Interviewer: The target is a DUF5348 domain-containing protein from Oscillibacter.

Target sequence: MREGILIPDMQSGRADIHFSSDDCYGGLHCGTTMDIWLNEQWVPTRIEMDSRGWFLVGVQIETLWGQRVRIRW

Starting nanobody, numbered sequentially along the chain: QVQLQESGGGLVQAGGSLRLSCAASGSLSNFIALGWYRQAPGKEREFVAAIILGVITKYADSVKGRFTISRDNAKNTVYLQMNSLKPEDTAVYYCAVEDSRNNQPGYWGQGTQVTVSS

Modelled complex:
């Protein structure tokens, strides 16, 4: 599992995970599973896209971008 | 709502430098991402550079190592330092900000012309 920060990719319009410097996951797809760091614990989730944009399934968050996540890489 | 105004464009010889500025009427700290795009005649608008979450910078491959994006929160301004300019950098450059989950810029500036002569 590798930790990073959930970011928008302004070039492709996809969600992505920033690990360090120029190192990113490389564009997330709908159905991609990950853990989000919430309330001092890792919570399993999945990223999806609907007509309003990208979101994480089954979690309560005020903003998507900037969240600490980890993913099987 | 926010208004963006680009400045600093002009005519420059190949190998030269320019610094573009984008002044905002509202606080730039309220936006997820701030970026620069460009459009050459007869081409689609393309991504150039962005600052994401105030600290993460991204660049198109064609400008990496030559262009640097930065921002000055006190002046509410985003900059694009363009070095080692080439004729293919000739375009109208637009400042844009993103405020949504769909990763599309929500507000655009009017554009500033950059012309690089050989």
């Amino acid at each position: 599992m590798r930790e990073g920060i959930l970011i928008p990719d302004m070039q492709s319009g996809r969600a992505d995970i920033h690990f360090s410097s120029d190192d990113c996951y490389g564009g997330l797809h709908c159905g991609t599973t990950m853990d989000i760091w919430l309330n001092e614990q890792w919570v399993p989730t999945r990223i999806e896209m609907d007509s309003r944009g990208w979101f994480l399934v089954g979690v309560q968050i005020e903003t998507l971008w900037g969240q600490r996540v980890r993913i099987r890489w | 709502q926010v208004q963006l105004q680009e400045s600093g464009g002009g005519l420059v010889q190949a190998g030269g430098s320019l610094r573009l500025s984008c002044a905002a009427s509202g606080s730039l700290s309220n936006f997820i991402a701030l970026g620069w795009y460009r459009q050459a005649p007869g081409k689609e608008r393309e991504f150039v550079a962005a600052i994401i979450l105030g600290v993460i910078t991204k660049y198109a491959d064609s400008v990496k190592g030559r262009f640097t994006i930065s921002r000055d929160n006190a002046k509410n301004t985003v900059y694009l330092q363009m070095n080692s300019l080439k004729p293919e950098d000739t375009a109208v450059y637009y400042c844009a900000v993103e405020d949504s989950r769909n990763n599309q810029p929500g507000y655009w500036g009017q554009g500033t012309q950059v012309t690089v002569s050989s």

Designer: All structures and binding outcomes here are computed, and none is measured.

Interviewer: What does Gln104Lys do in the binder's CDR3 loop?

Designer: Predicted binding is about the same, so the starting design remains the running best. Gln104 only grazes the target's Gly13, and lysine finds no lasting partner, so little changes at the interface.

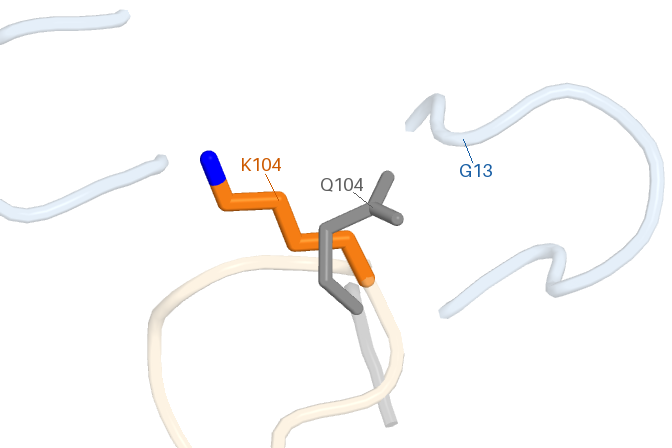
Gln104Lys near target Gly13, with the old side chain gray, the new one orange and the target blue. Throughout, dashed lines are the polar contacts of just the one model drawn; the description keeps to bonds found in a majority of the models.

Interviewer: And reversing a charge in that loop with Arg101Glu?

Designer: There is no clear predicted change, and arginine stays. It forms a salt bridge with the target's Asp50, rests against Arg52 and hydrogen-bonds to the Trp54 backbone. Glutamate holds none of these contacts, which suggests they contribute less than their appearance implies.

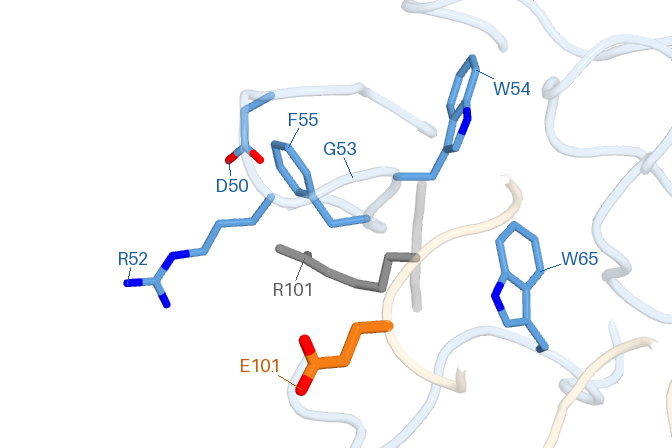
Arg101Glu with target Asp50, Arg52 and Trp54.

Interviewer: What about Asn103Ser, also in CDR3?

Designer: It brings a predicted gain and becomes the running best. Both residues sit against the target's Pro8 and Gly13 and hydrogen-bond to the Arg14 backbone. Serine gives up the Trp65 contact and the Gly13 bond, but adds a hydrogen bond to target Trp54. Its short side chain may place a polar group better in this spot.

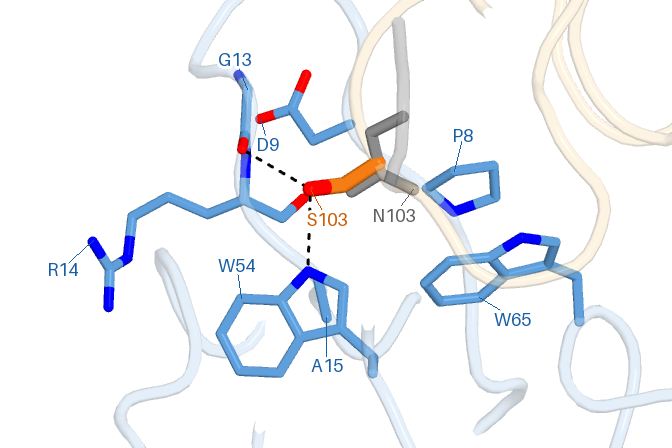
Asn103Ser with target Pro8, Gly13, Arg14 and Trp54.

Interviewer: Suppose Leu53Ile in CDR2 comes with Ser100Pro and Ser103Asn in CDR3.

Designer: Predicted binding is weaker, so the variant is dropped. Isoleucine loosens leucine's packing against target Ile5 and Ile7, proline loses a backbone hydrogen bond to target Trp65, and asparagine lacks the bond to Trp54. The binder's Arg101 also loses its salt bridge. Any of the replacements could contribute.

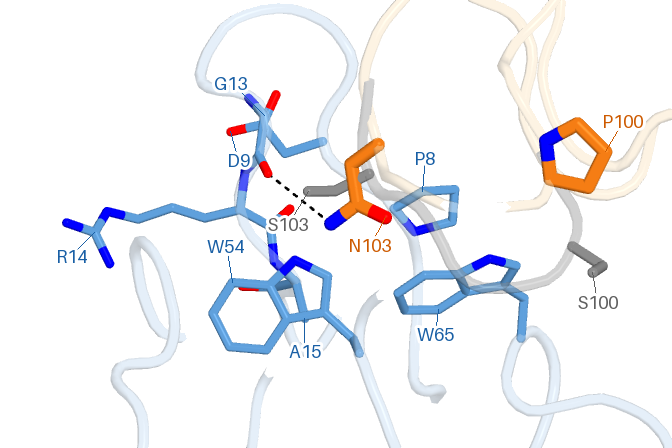
Ser103Asn and Ser100Pro with target Pro8, Arg14, Trp54 and Trp65.

Interviewer: How does Val97Thr fare, near the start of CDR3?

Designer: The prediction hardly moves, and valine is retained. The two side chains have similar shapes, and each just brushes the target's Met10. Contacts shift a little elsewhere, with no evident net effect.

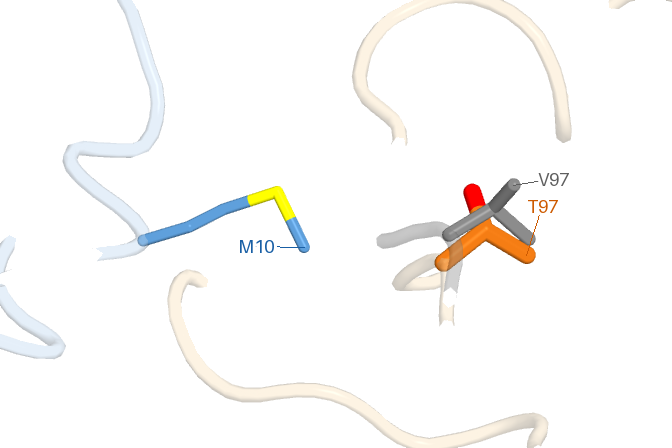
Val97Thr beside target Met10.

Interviewer: What happens with Tyr59Trp in CDR2, plus Ser100Asn and Arg101Lys?

Designer: Predicted binding stays level, leaving the running best unchanged. Positions 59 and 100 lose backbone hydrogen bonds to target Gln11 and Trp65, respectively. Lysine keeps the backbone pairing with target Trp54 but not the Asp50 salt bridge. A new bridge between binder Lys64 and target Asp22 may partly compensate.

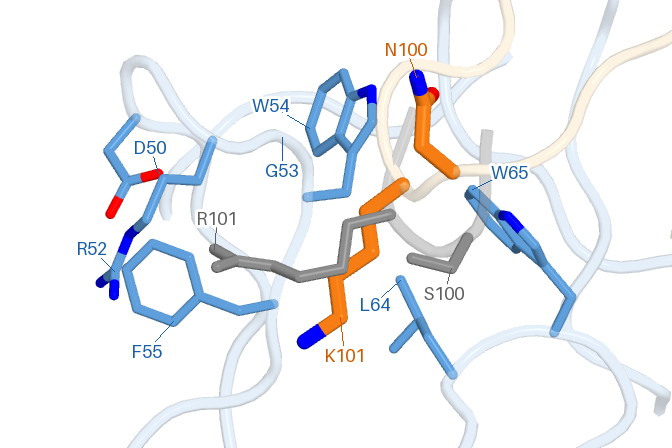
Arg101Lys and Ser100Asn with target Asp50, Trp54 and Trp65.

Interviewer: Over in CDR1, what does Ile32Ala do?

Designer: Predicted binding is stronger, and alanine joins the running best. Isoleucine leans on the target's Trp65, whereas alanine meets both Trp65 and Pro8. The binder's Leu53 also regains a contact with target Gly66. Trimming the side chain probably lets the surfaces settle closer together.

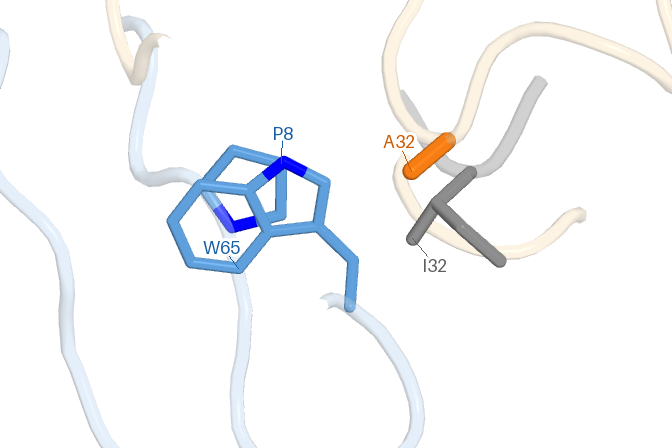
Ile32Ala with target Pro8 and Trp65.

Interviewer: And Ile56Asn and Lys58His in CDR2, together with Pro105His in CDR3?

Designer: The predicted loss is large, and none is kept. In the running best, Ile56 lies against target His18, Lys58 forms a salt bridge with target Asp9, and Pro105 touches target Met10. The variant cannot be placed reliably on the target, so its contacts are unknown. Removing two nonpolar side chains and a charge pair at once is a plausible cause.

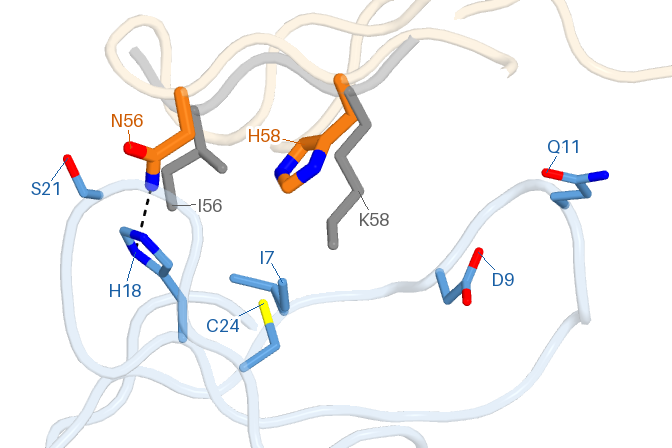
Lys58His and Ile56Asn with target Asp9 and His18.

Interviewer: What about Ile52Gly and Tyr59Phe in CDR2, with Ser103Asn?

Designer: Binding is predicted to be far weaker, so this variant is set aside. Again there is no trustworthy model of the complex. Glycine removes the side chain that covers target Ile7 and Pro8, and asparagine displaces the serine bonded to target Trp54, while Tyr59 has only a faint contact with target Gln11 to lose. Their effects cannot be separated here.

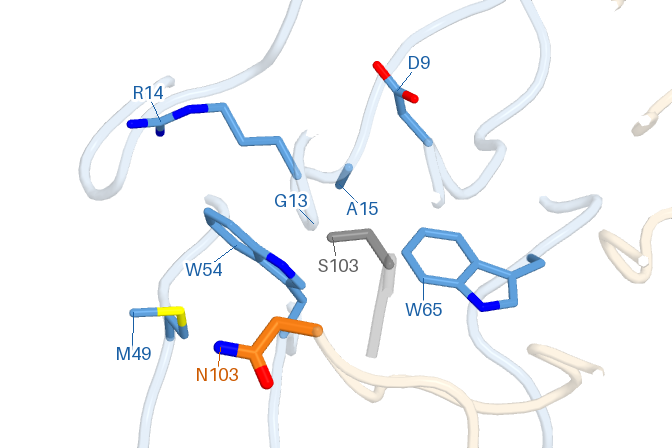
Ser103Asn with target Gly13, Arg14 and Trp54.

Interviewer: What does Ser103Asn do alone?

Designer: It gives a predicted loss, so serine stays. Asparagine still nestles among the target's Pro8, Gly13, Arg14 and Trp65, but makes no hydrogen bond to Trp54, supporting the idea that this bond matters. The loss is smaller than in the previous variant, suggesting that Ile52Gly, Tyr59Phe or both add harm there.

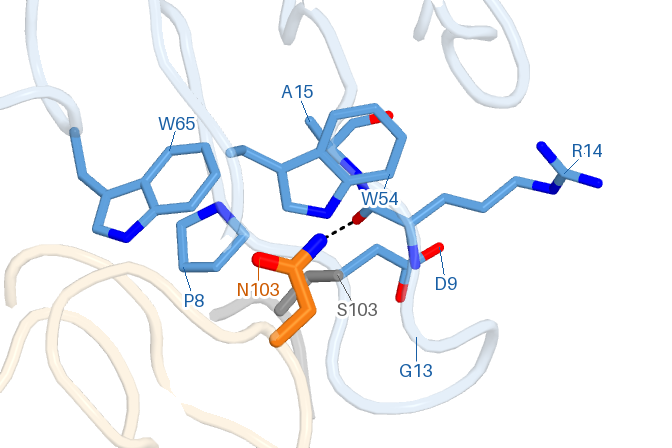
Ser103Asn with target Pro8, Arg14, Trp54 and Trp65.

Interviewer: And an aromatic ring at that position, Ser103Trp?

Designer: Predicted binding is much weaker, and the replacement is discarded. Tryptophan contacts only the target's Gly13, losing serine's packing with Pro8 and Arg14 and its hydrogen bonds to Trp54 and the Gly13 backbone. The site appears too tight for such a large ring.

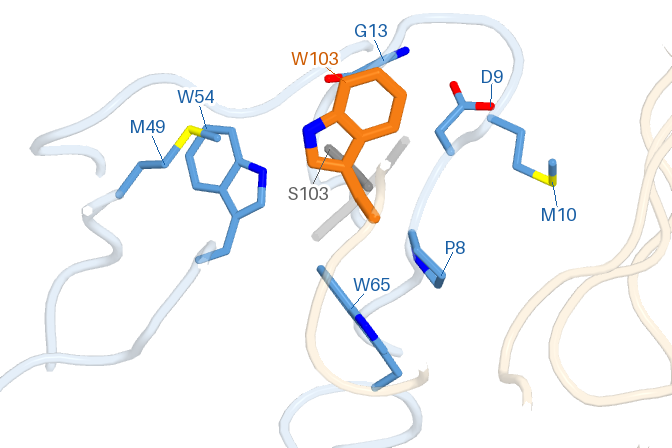
Ser103Trp with target Pro8, Gly13 and Trp54.

Interviewer: How does Ser100Leu turn out?

Designer: It causes a large predicted loss, so the running best stands. Serine's backbone bonds to target Trp65, while leucine touches Thr63 and pairs with the backbones of Leu64 and Trp65. Elsewhere, binder Lys58 stops packing against target Asp9, and binder Ser103 now meets target Arg52. The binder seems to shift into a less favorable arrangement, despite the added local contacts.

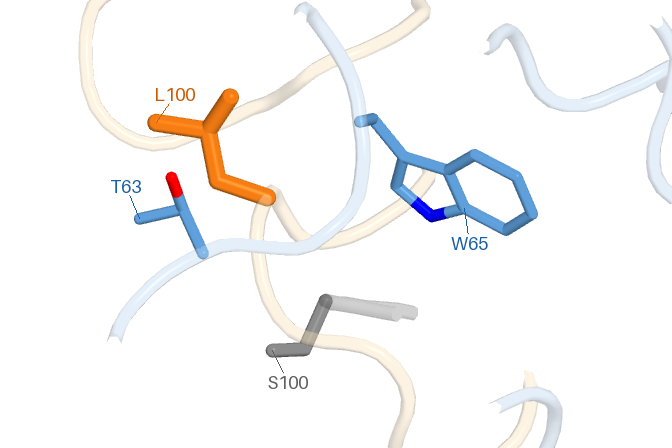
Ser100Leu with target Thr63 and Trp65, the old binder overlaid on the new pose.

Interviewer: What about Ala96Lys, at the base of CDR3?

Designer: Predicted binding weakens, and alanine is kept. Lysine presses against the target's Met10, which alanine scarcely reaches, but binder Lys58 again loses its packing with target Asp9. A long, charged side chain may be a poor neighbor for the nonpolar methionine.

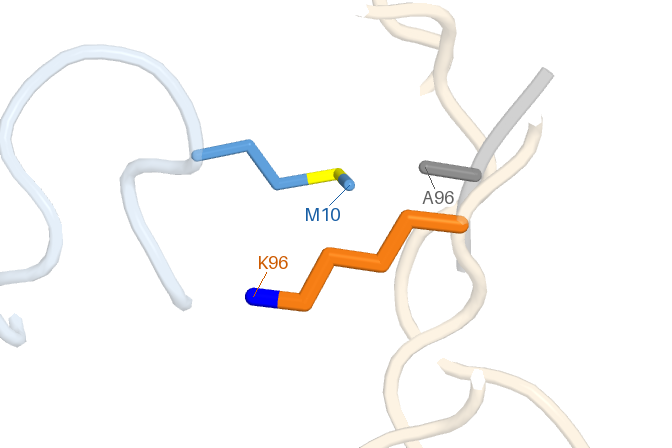
Ala96Lys beside target Met10.

Interviewer: And Pro105Val, toward the loop's other end?

Designer: The result is a predicted tie, so proline remains. Valine touches the target's Met10 more lightly, and the binder's Tyr37 and Ala50 stop packing against it too. A new backbone hydrogen bond from binder Asn102 to target Trp54 may offset that.

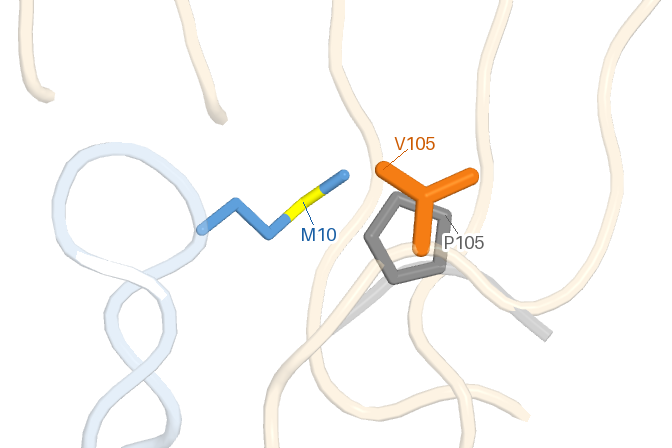
Pro105Val beside target Met10.

Interviewer: What comes of replacing three neighbors, with Ser100Glu, Arg101Gly and Asn102His?

Designer: Together they yield a predicted gain, and all three enter the running best. Glutamate loses serine's backbone bond to target Trp65 and only skims Arg52. Glycine gives up the salt bridge to target Asp50 but keeps the backbone pairing with Trp54, and it removes a positive charge from beside Arg52. Where asparagine has only glancing contacts, histidine lies against target Arg52 and Gly53 and hydrogen-bonds to the Ser51 and Gly53 backbones. Less repulsion and the new bonds could both help, but no single replacement can be credited.

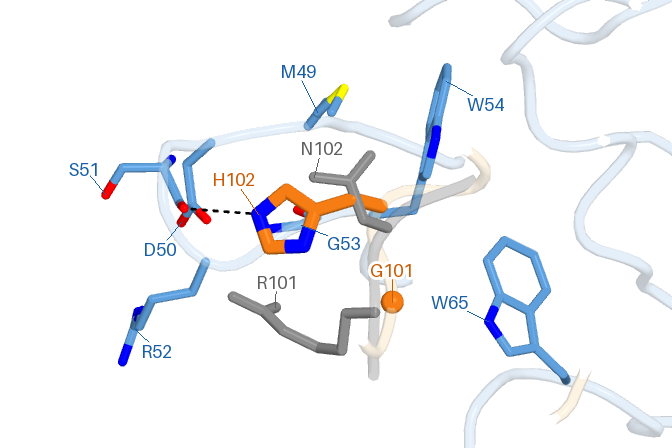
Arg101Gly and Asn102His with target Asp50, Ser51, Arg52, Gly53 and Trp54.

Interviewer: What does Glu98Val do in the same loop?

Designer: Predicted binding is essentially unchanged, and glutamate stays. Both touch the target's Pro8, but valine trades packing and a hydrogen bond with Trp65 for contact with Met10. Binder His102 loses its hydrogen bonds while Glu100 gains one to the target's Leu64 backbone, so the exchanges may roughly cancel.

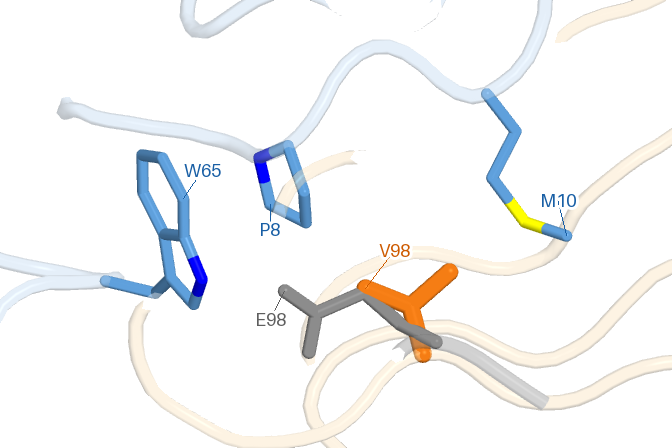
Glu98Val with target Pro8, Met10 and Trp65.

Interviewer: How about one replacement in each CDR: Gly35Ala, Tyr59Phe and Gln104Thr?

Designer: This variant has stronger predicted binding and becomes the running best. Alanine's methyl group reaches target Met10, which glycine hardly touches. Phenylalanine still only grazes target Gln11, and threonine keeps the Gly13 contact. Binder Glu98 gains packing against Met10 as Tyr37 loses it, and Ser103 adds a bond to the target's Arg14 backbone. A snugger fit around Met10 is one possible explanation, though alanine's effect is not isolated.

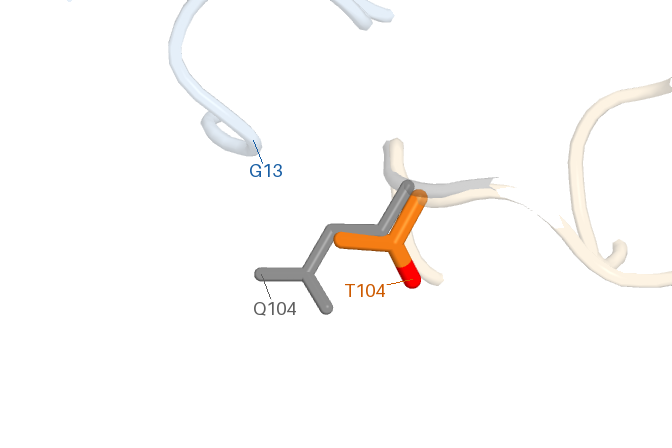
Gln104Thr beside target Gly13.

Interviewer: And Ser103Ile?

Designer: That is a predicted loss, so serine is retained. Isoleucine touches more of the target, adding Asp9, Met10 and Ala15, but its side chain cannot make serine's hydrogen bonds. Binder Glu98 also loses its hold on target Pro8 and Trp65. Extra nonpolar contact apparently cannot replace a small, well-placed hydroxyl.

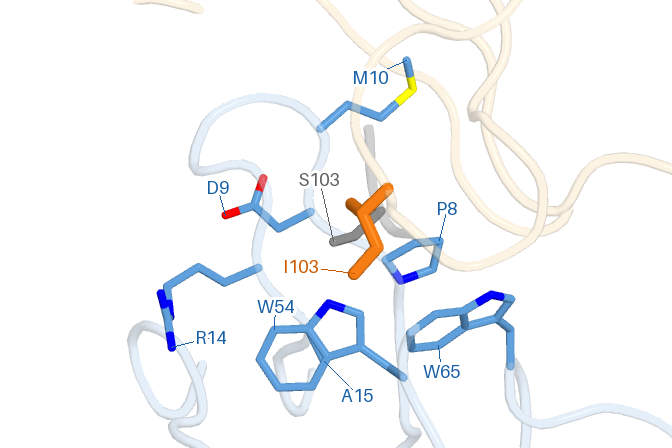
Ser103Ile with target Pro8, Met10, Arg14, Trp54 and Trp65.

Interviewer: Which design is best overall?

Designer: The one carrying Ile32Ala, Gly35Ala, Tyr59Phe, Ser100Glu, Arg101Gly, Asn102His, Asn103Ser and Gln104Thr. Its predicted binding is far stronger than the starting design's, and its interface is modelled with confidence.

Final sequence: QVQLQESGGGLVQAGGSLRLSCAASGSLSNFAALAWYRQAPGKEREFVAAIILGVITKFADSVKGRFTISRDNAKNTVYLQMNSLKPEDTAVYYCAVEDEGHSTPGYWGQGTQVTVSS

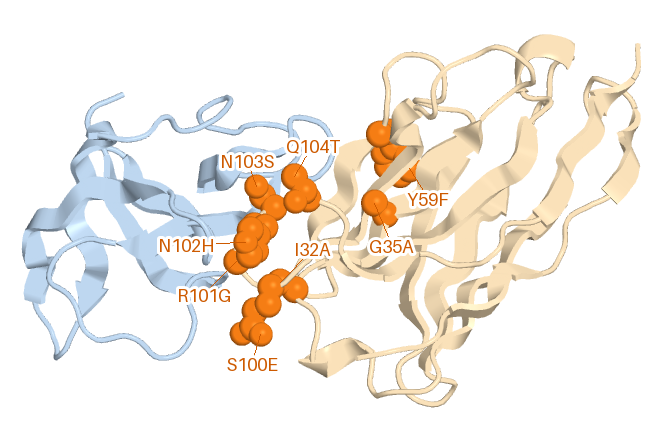
The whole final complex, with the target pale blue, the binder pale orange and side chains that differ from the start as orange spheres.

Interviewer: So what does this target want from a binder?

Designer: The predictions favor close, largely nonpolar packing around the target's Pro8, Met10 and Trp65. On the binder, small Ala32 meets Pro8 and Trp65, while Ala33, Ala35, Phe47 and Pro105 surround Met10 and Tyr37 bonds to its backbone. Binder Glu98 touches all three, though valine does about as well. In CDR2, hydrophobic Ile52, Leu53 and Ile56 cover target Ile7, Trp65 and His18, with Lys58 against target Asp9, although the evidence for keeping these comes from combined replacements.

The clearest preference is for serine at binder position 103, small enough to fit and able to hydrogen-bond to target Trp54 and the nearby backbone. The binder's Glu100, Gly101 and His102 are favored as a set, with the latter two bonding to the target's backbone between Ser51 and Trp54.

The predictions argue against asparagine, isoleucine and especially tryptophan at binder position 103, leucine at 100, lysine at 96, and combinations that strip CDR2 of its hydrophobic side chains. A salt bridge from position 101 appears dispensable, and a bigger side chain that touches more of the target can still weaken predicted binding.